Interviewer: The target, acyl carrier protein from Pseudomonadota, offers a patch of helical leucines and methionine bordered by acidic side chains. How does a nanobody cover the greasy part while satisfying the charges beside it?

The target sequence is: MKAEQSEVVKIIHDANTQIDFDKLSPEIYLRDIGADSLDMMTILLGLQDKYGIEIPDEAVEKLNSVAAICDFINNT

The starting nanobody is: QVQLVESGGGLVQAGGSLRLSCAASGRTFSLNAMGWFRQAQGKEREFVATIRLSDGSTYYTNSVKGRFTISRDDATNTVYLQMNSLKPEDTAIYYCAAARGSRLLYFLRVNFYDYWGQGTQVTVSS

A model of the two together, with the target as the first chain:
Amino acid sequence: MKAEQSEVVKIIHDANTQIDFDKLSPEIYLRDIGADSLDMMTILLGLQDKYGIEIPDEAVEKLNSVAAICDFINNT
Amino acid sequence: QVQLVESGGGLVQAGGSLRLSCAASGRTFSLNAMGWFRQAQGKEREFVATIRLSDGSTYYTNSVKGRFTISRDDATNTVYLQMNSLKPEDTAIYYCAAARGSRLLYFLRVNFYDYWGQGTQVTVSS
Repeated sequence: MKAEQSEVVKIIHDANTQIDFDKLSPEIYLRDIGADSLDMMTILLGLQDKYGIEIPDEAVEKLNSVAAICDFINNT
Repeated sequence: QVQLVESGGGLVQAGGSLRLSCAASGRTFSLNAMGWFRQAQGKEREFVATIRLSDGSTYYTNSVKGRFTISRDDATNTVYLQMNSLKPEDTAIYYCAAARGSRLLYFLRVNFYDYWGQGTQVTVSS
């Protein structure tokens, strides 16, 4: 299954997070623009559901940007 | 094989504080997470806070962050929810929950938790 950055951005937007979308870019750390632990968990659960993937606990902290998320999903 | 008993609920004015307690007994060695959910009248049960028992890391829903603190006492198998700066929208039945599973992302899901307390009412008046 292949993930596009625009699809990942849509999931982040739909997760109703407190991030500053004006600052969002593929490489920026989501925590640096306002995401907290709950936001990250909500986003990553949405990604698991959409792409039918399993995100192990050790990967969670590495999935810190749109680009990192896309790379993880596309390398499954 | 795990029993959870909540206490500490009650009526408080907006801006006030309450401390909820959840005492776990039985096969508590099997637990990997303990936390709190709440249910307001007419709404679904929602995640409030969870503590990961392996390393003590804590997770909060956005609306309580900075106001509520979850903590634990390993010696007594008790988890606490310190609730400060309470608002009328915090009014709900608060449930203690515990899970044998360890998957971090599932801490937000009601169905992840294997054991539940009876609930304790928190009412915040304006």

Designer: Every structure and outcome here is a model's prediction, with no experiment behind it. Numbering runs sequentially along each chain, without an antibody scheme. At the start, the binder's CDR3 lays L104 through L108 across a surface that includes the target's L38, M41, L45 and V60. Around the rim, binder R52, R103 and R109 pair with target carboxylates. We call the best design so far the template, and judge each step against it.

Interviewer: Is the L104R/F112Y variant worse at binding than the starting template?

Designer: Yes, it is predicted to be far worse. Binder L104 rests against the target's M41 and V60, while F112, also in CDR3, has no stable contact. The variant cannot be placed reliably, so contacts cannot say which mutation is responsible.

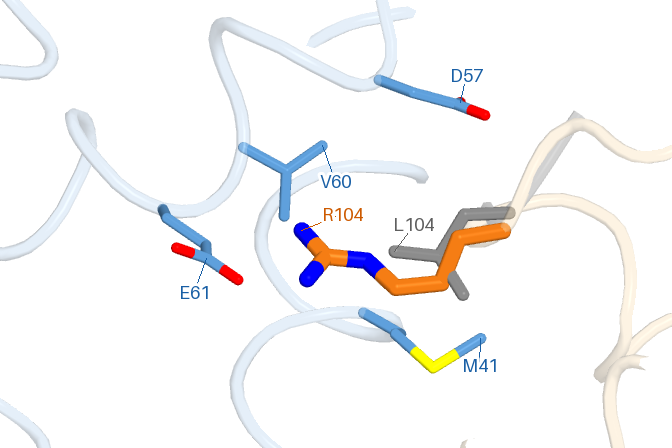
L104R overlaid on the earlier pose near target M41, D57, V60 and E61, with the old side chain gray, the new orange and target residues blue. These views use one predicted model apiece and draw its polar contacts as dashes; only those that persist from model to model count as bonds in the text.

Interviewer: Does N32K/R103S/F107Y make it bind better?

Designer: No, predicted binding is worse. Binder R103 forms salt bridges with target E54 and D57, which serine cannot keep, and F107 touches M41, where tyrosine adds a polar hydroxyl. N32, in CDR1, makes no lasting contact. The new pose is uncertain, so these costs are only plausible.

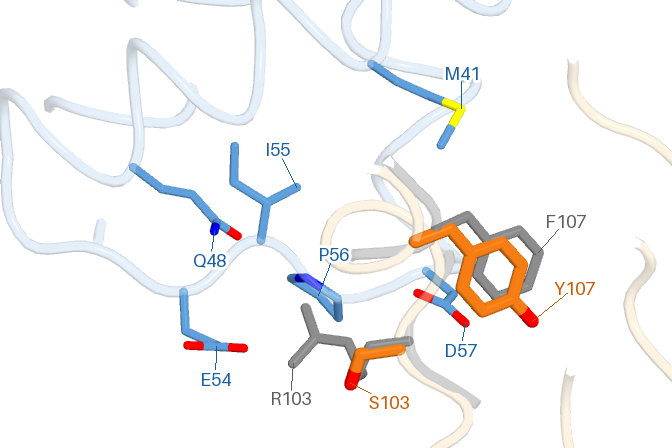
R103S and F107Y with target M41, E54, I55 and D57.

Interviewer: Does L105M/L108Y/R109K improve complementarity?

Designer: No, computed binding worsens, and no dependable pose emerges. Binder L105 nestles among target M41, L44, L45, Q48, I55 and V60, and L108 covers L38, M41 and L45. Flexible methionine or bulky tyrosine may fit less well, though the shortening of R109, which pairs with target D49, comes along too.

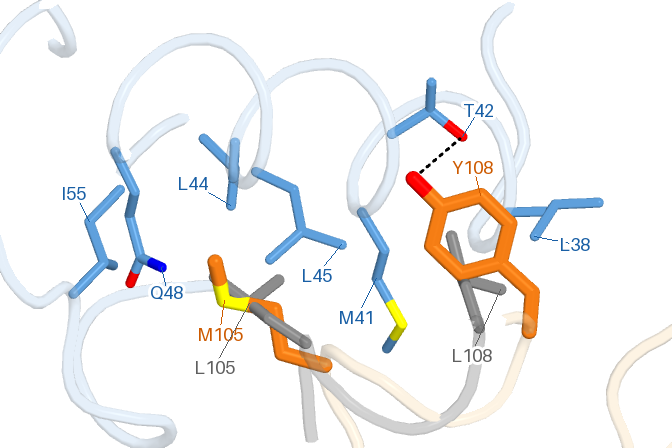
L105M and L108Y with target L38, M41, L44 and L45.

Interviewer: After L104K/L105F/L108A, does binding go down?

Designer: Yes, steeply, in the prediction. Three binder leucines on the hydrophobic patch become a charge, a large ring and a methyl group. That probably spoils the fit around target M41, but the model finds no convincing arrangement to inspect.

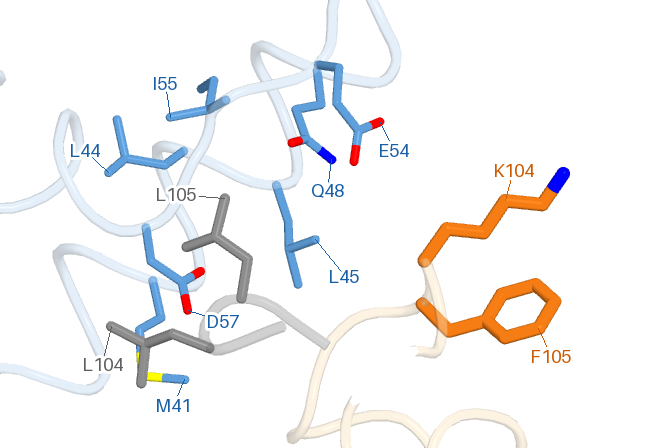
L105F and L104K overlaid on the earlier pose near target M41, L44, L45 and D57.

Interviewer: Does R103N/L104R improve binding?

Designer: Yes, the predicted gain is large, and this becomes the template. Binder N103 gives up the salt bridges to target E54 and D57, but keeps the hydrogen bond to the I55 backbone and lies against D57. R104 preserves leucine's contacts with M41 and V60 and its backbone bond to D57, adding salt bridges to D57 and E61 and a bond to the D57 backbone. Elsewhere, binder N62 swaps target D39 for Q18, and L105 leaves Q48.

Interviewer: Why does L104R fare differently from the first step?

Designer: Arginine has a greasy stem and a charged tip, which suits this boundary. Perhaps it needs the neighboring arginine gone, so that they do not compete for target D57. The first step also includes F112Y, however, so that remains an inference.

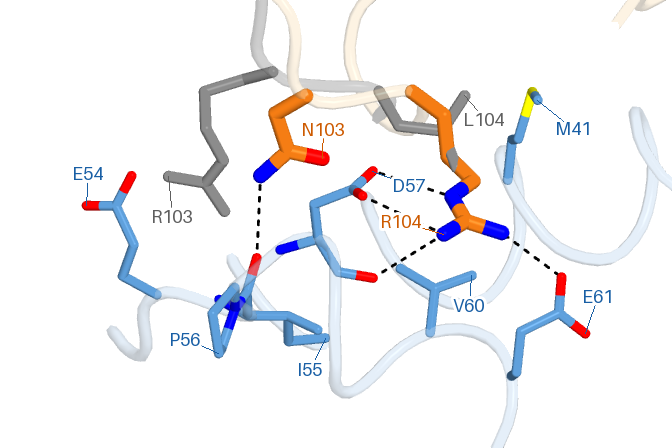
L104R and R103N with target M41, I55, D57, V60 and E61.

Interviewer: Is L31I/Y59W/R109K worse than that template?

Designer: No, it is predicted to be better, and all three carry forward. In the binder's CDR2, W59 keeps tyrosine's contact with target M41 but loses S37. K109 stays against L45 without the salt bridge to D49, N62 lets go of Q18, and position 31 in CDR1 remains uninvolved. Tryptophan may cover methionine better, but these contacts do not explain the gain.

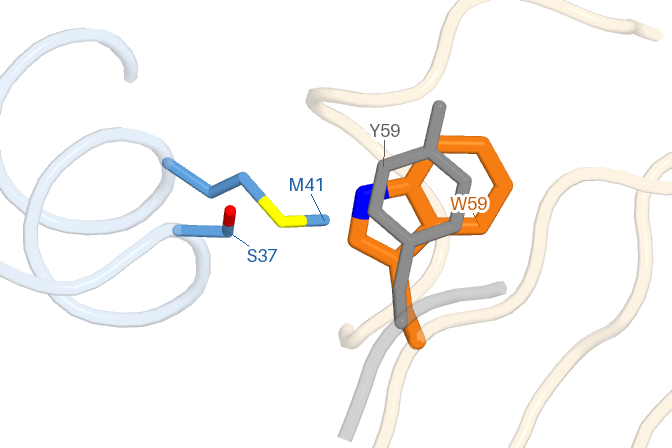
Y59W with target S37 and M41.

Interviewer: Does R104L/F107Y strengthen binding?

Designer: No, predicted binding is much weaker, with no trustworthy pose. Leucine at binder 104 cannot pair with target D57 and E61, and position 103 no longer supplies a charge either. F107 only grazes M41 in this template, yet its replacement could also contribute.

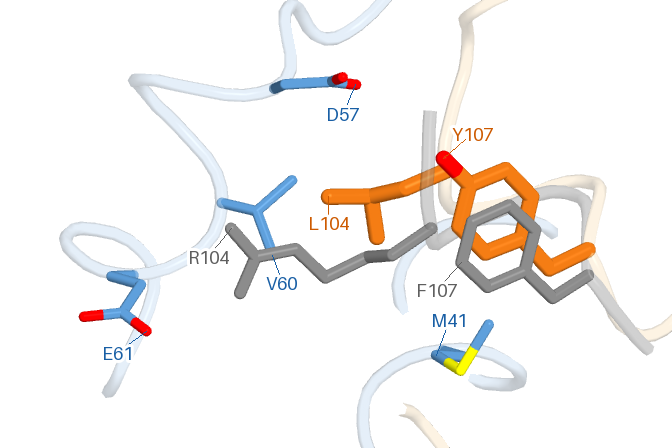
R104L and F107Y with target M41, D57, V60 and E61.

Interviewer: Does F29S/F107L/F112Y give a better fit?

Designer: No, modelled binding worsens greatly. Binder position 107 loses its light touch on target M41, while 29, in CDR1, and 112 have no steady contact before or after. Framework F47 also loses target L38, and L108 loses L45. The phenylalanines may support the loops' shape, though the contacts alone hardly account for such a drop.

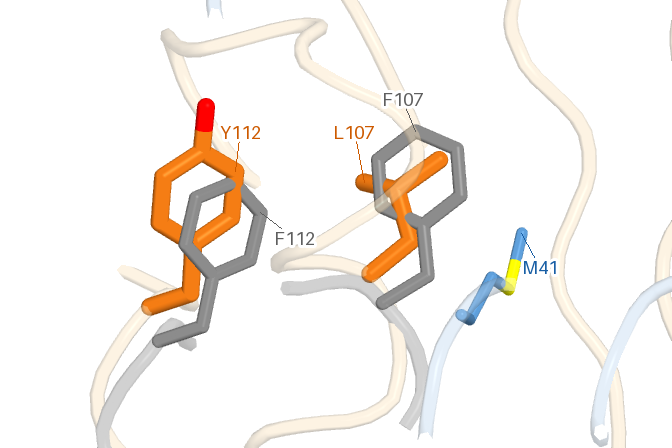
F107L and F112Y with target M41.

Interviewer: With R104P/L108Q, does binding fall?

Designer: Yes, it is expected to fall sharply. Proline at binder 104 has neither the charge for target D57 and E61 nor a backbone NH to donate. Glutamine at 108 brings a polar amide where leucine covers L38, M41 and L45. Either could hurt, and the pose is unresolved.

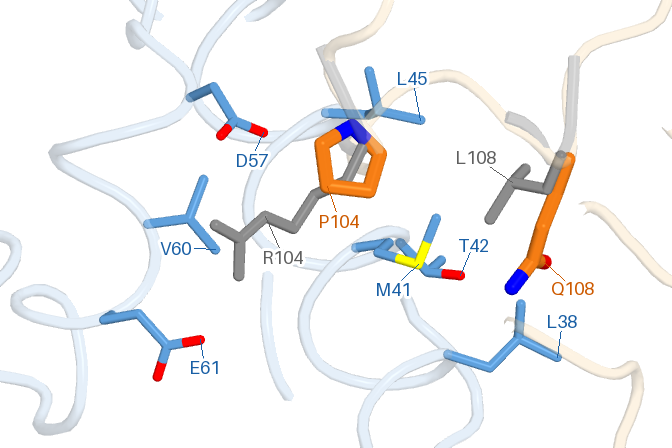
R104P and L108Q overlaid on the earlier pose near target L38, M41, D57 and E61.

Interviewer: Does N103Y/F107L improve binding?

Designer: No, it makes predicted binding far worse. Binder N103 bonds to the target's I55 backbone beside D57, where a rigid ring may not fit. With no reliable placement, and F107 again losing its ring near M41, the cause stays open.

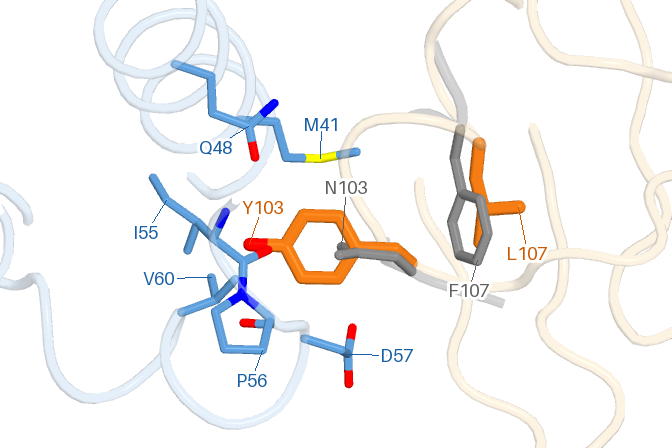
N103Y and F107L overlaid on the earlier pose near target M41, I55 and D57.

Interviewer: Is R104H/Y106Q a weaker binder than the template?

Designer: Yes, far weaker by prediction, and its position on the target is unclear. Histidine is shorter than arginine and mostly neutral, so it probably cannot bridge target D57 and E61. Binder Y106 leans on L45 and hydrogen bonds to Q48; glutamine could still bond, but offers less hydrophobic surface.

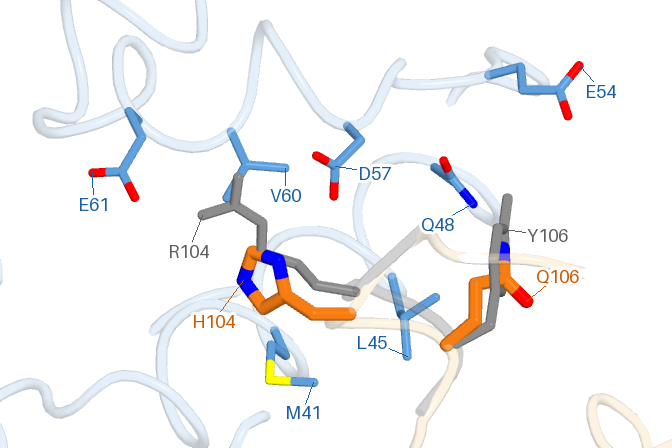
R104H and Y106Q overlaid on the earlier pose near target L45, Q48, D57 and E61.

Interviewer: Does R104K/L108Y make it bind better?

Designer: No, computed binding is much worse. Lysine keeps the charge at binder 104 but lacks arginine's broad, many-donor tip for target D57 and E61. Tyrosine may also crowd the space L108 fills beside L38 and M41. No firm pose emerges, and this pairing cannot tell us whether lysine alone would serve.

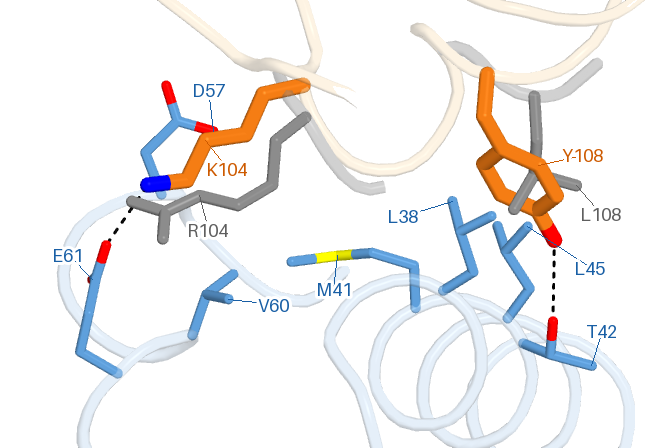
R104K and L108Y with target L38, M41, D57 and E61.

Interviewer: Does N32Y/R104L improve complementarity?

Designer: No, predicted binding worsens greatly, without a settled pose. Binder N32 has no regular target contact, so suspicion falls on losing R104's salt bridges to D57 and E61. That agrees with the earlier R104L step, although tyrosine could disturb CDR1.

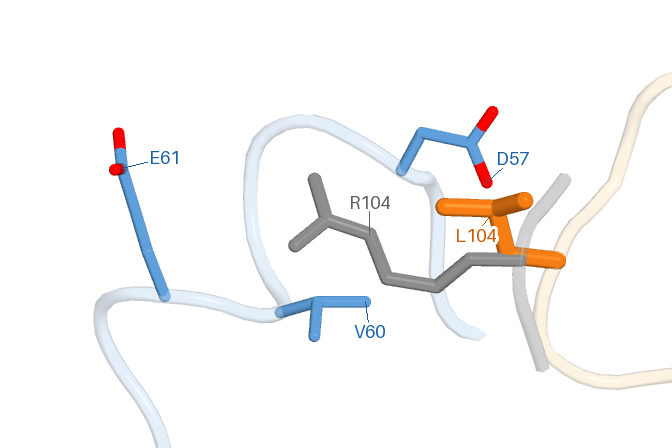
R104L with target D57, V60 and E61.

Interviewer: After Y106T/K109I, does binding drop?

Designer: Yes, by a large margin in the model. Binder Y106 and K109 both touch target L45, and Y106 also bonds to Q48. Shorter, beta-branched replacements may fail to reach or may distort the loop, but the variant's placement is too uncertain to tell.

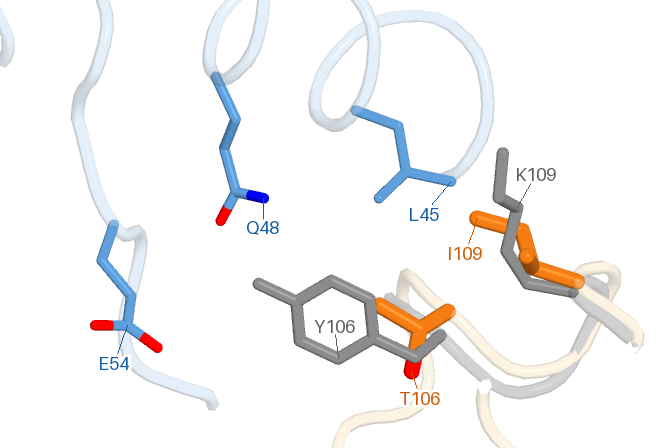
K109I and Y106T overlaid on the earlier pose near target L45 and Q48.

Interviewer: Does R52L/F107V improve binding?

Designer: No, it is predicted to be far worse. R52, in the binder's CDR2, loses its salt bridge to target D57, and V107 no longer brushes M41. Binder L105 gains Q48 but loses V60, and L108 loses L45. This suggests that CDR3 shifts on the patch, though the two mutations cannot be separated.

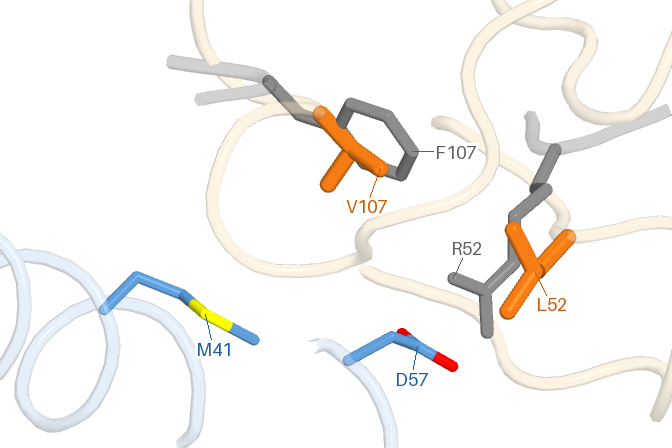
R52L and F107V with target M41 and D57.

Interviewer: Is G101K/F112Y worse than the template?

Designer: No, it is predicted to bind better and becomes the template. Binder Y112 now reaches target L45, which F112 does not, while position 101 in CDR3 still makes no stable contact. Meanwhile binder L108 leaves L45, F47 leaves L38, and framework K65 loses its salt bridge to D36. Lysine might favor the acidic target from a distance or reshape the loop. F112Y also appears in two much poorer variants, so any benefit seems to depend on context.

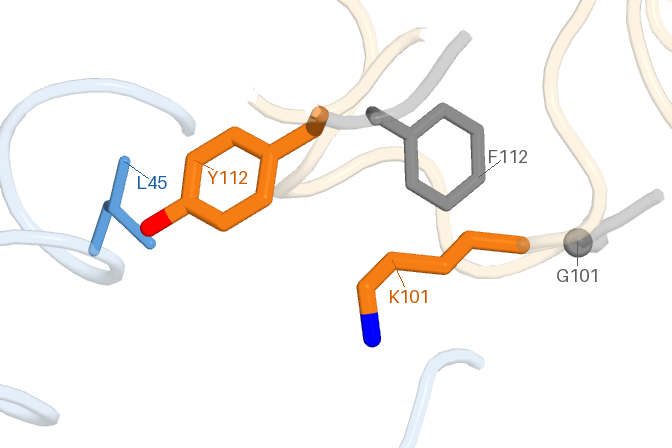
F112Y and G101K with target L45.

Interviewer: Does N103T/Y106R make it bind better?

Designer: No, expected binding is far worse, and the model cannot settle on a pose. Threonine at binder 103 may not reach the target's I55 backbone as asparagine does. Arginine at 106 replaces the ring that covers L45 and presents a hydroxyl to Q48.

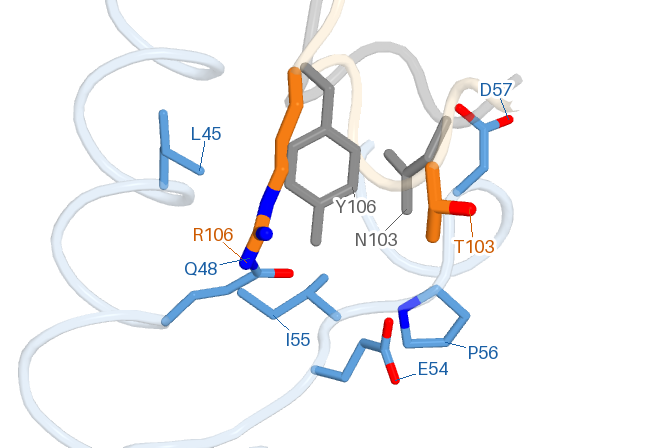
N103T and Y106R overlaid on the earlier pose near target L45, Q48, I55 and D57.

Interviewer: Which design comes out best overall?

Designer: The one carrying L31I/Y59W/G101K/R103N/L104R/R109K/F112Y. It is predicted to bind far better than the start, with a confidently modelled interface.

Its sequence is: QVQLVESGGGLVQAGGSLRLSCAASGRTFSINAMGWFRQAQGKEREFVATIRLSDGSTWYTNSVKGRFTISRDDATNTVYLQMNSLKPEDTAIYYCAAARKSNRLYFLKVNYYDYWGQGTQVTVSS

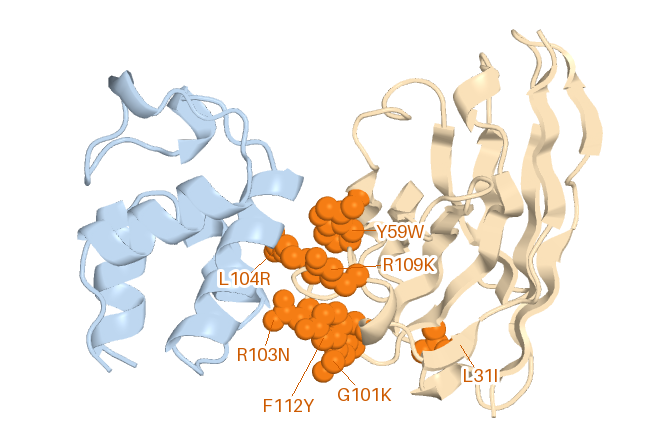
The whole final complex, target pale blue and binder pale orange, with side chains that differ from the start as orange spheres.

Interviewer: So what does this target want from a binder?

Designer: The predictions favor a hydrophobic center with well-placed charges at its edge. Binder L105 sits among target M41, L44, I55 and V60, with L108 on L38 and M41, and W59 also on M41. Target L45 is covered by Y106, K109 and Y112, with Y106 bonding to Q48. At the acidic edge, they favor arginine at binder 104 for D57 and E61, arginine at 52 for D57, and neutral asparagine at 103 for the I55 backbone.

They disfavor variants that replace R104 once N103 is present, alter L105 or L108, or remove Y106's ring. Every variant replacing F107 also fares worse, despite its slight contact. Since mutations always come in groups, these preferences are firmer for the combinations than for any single residue.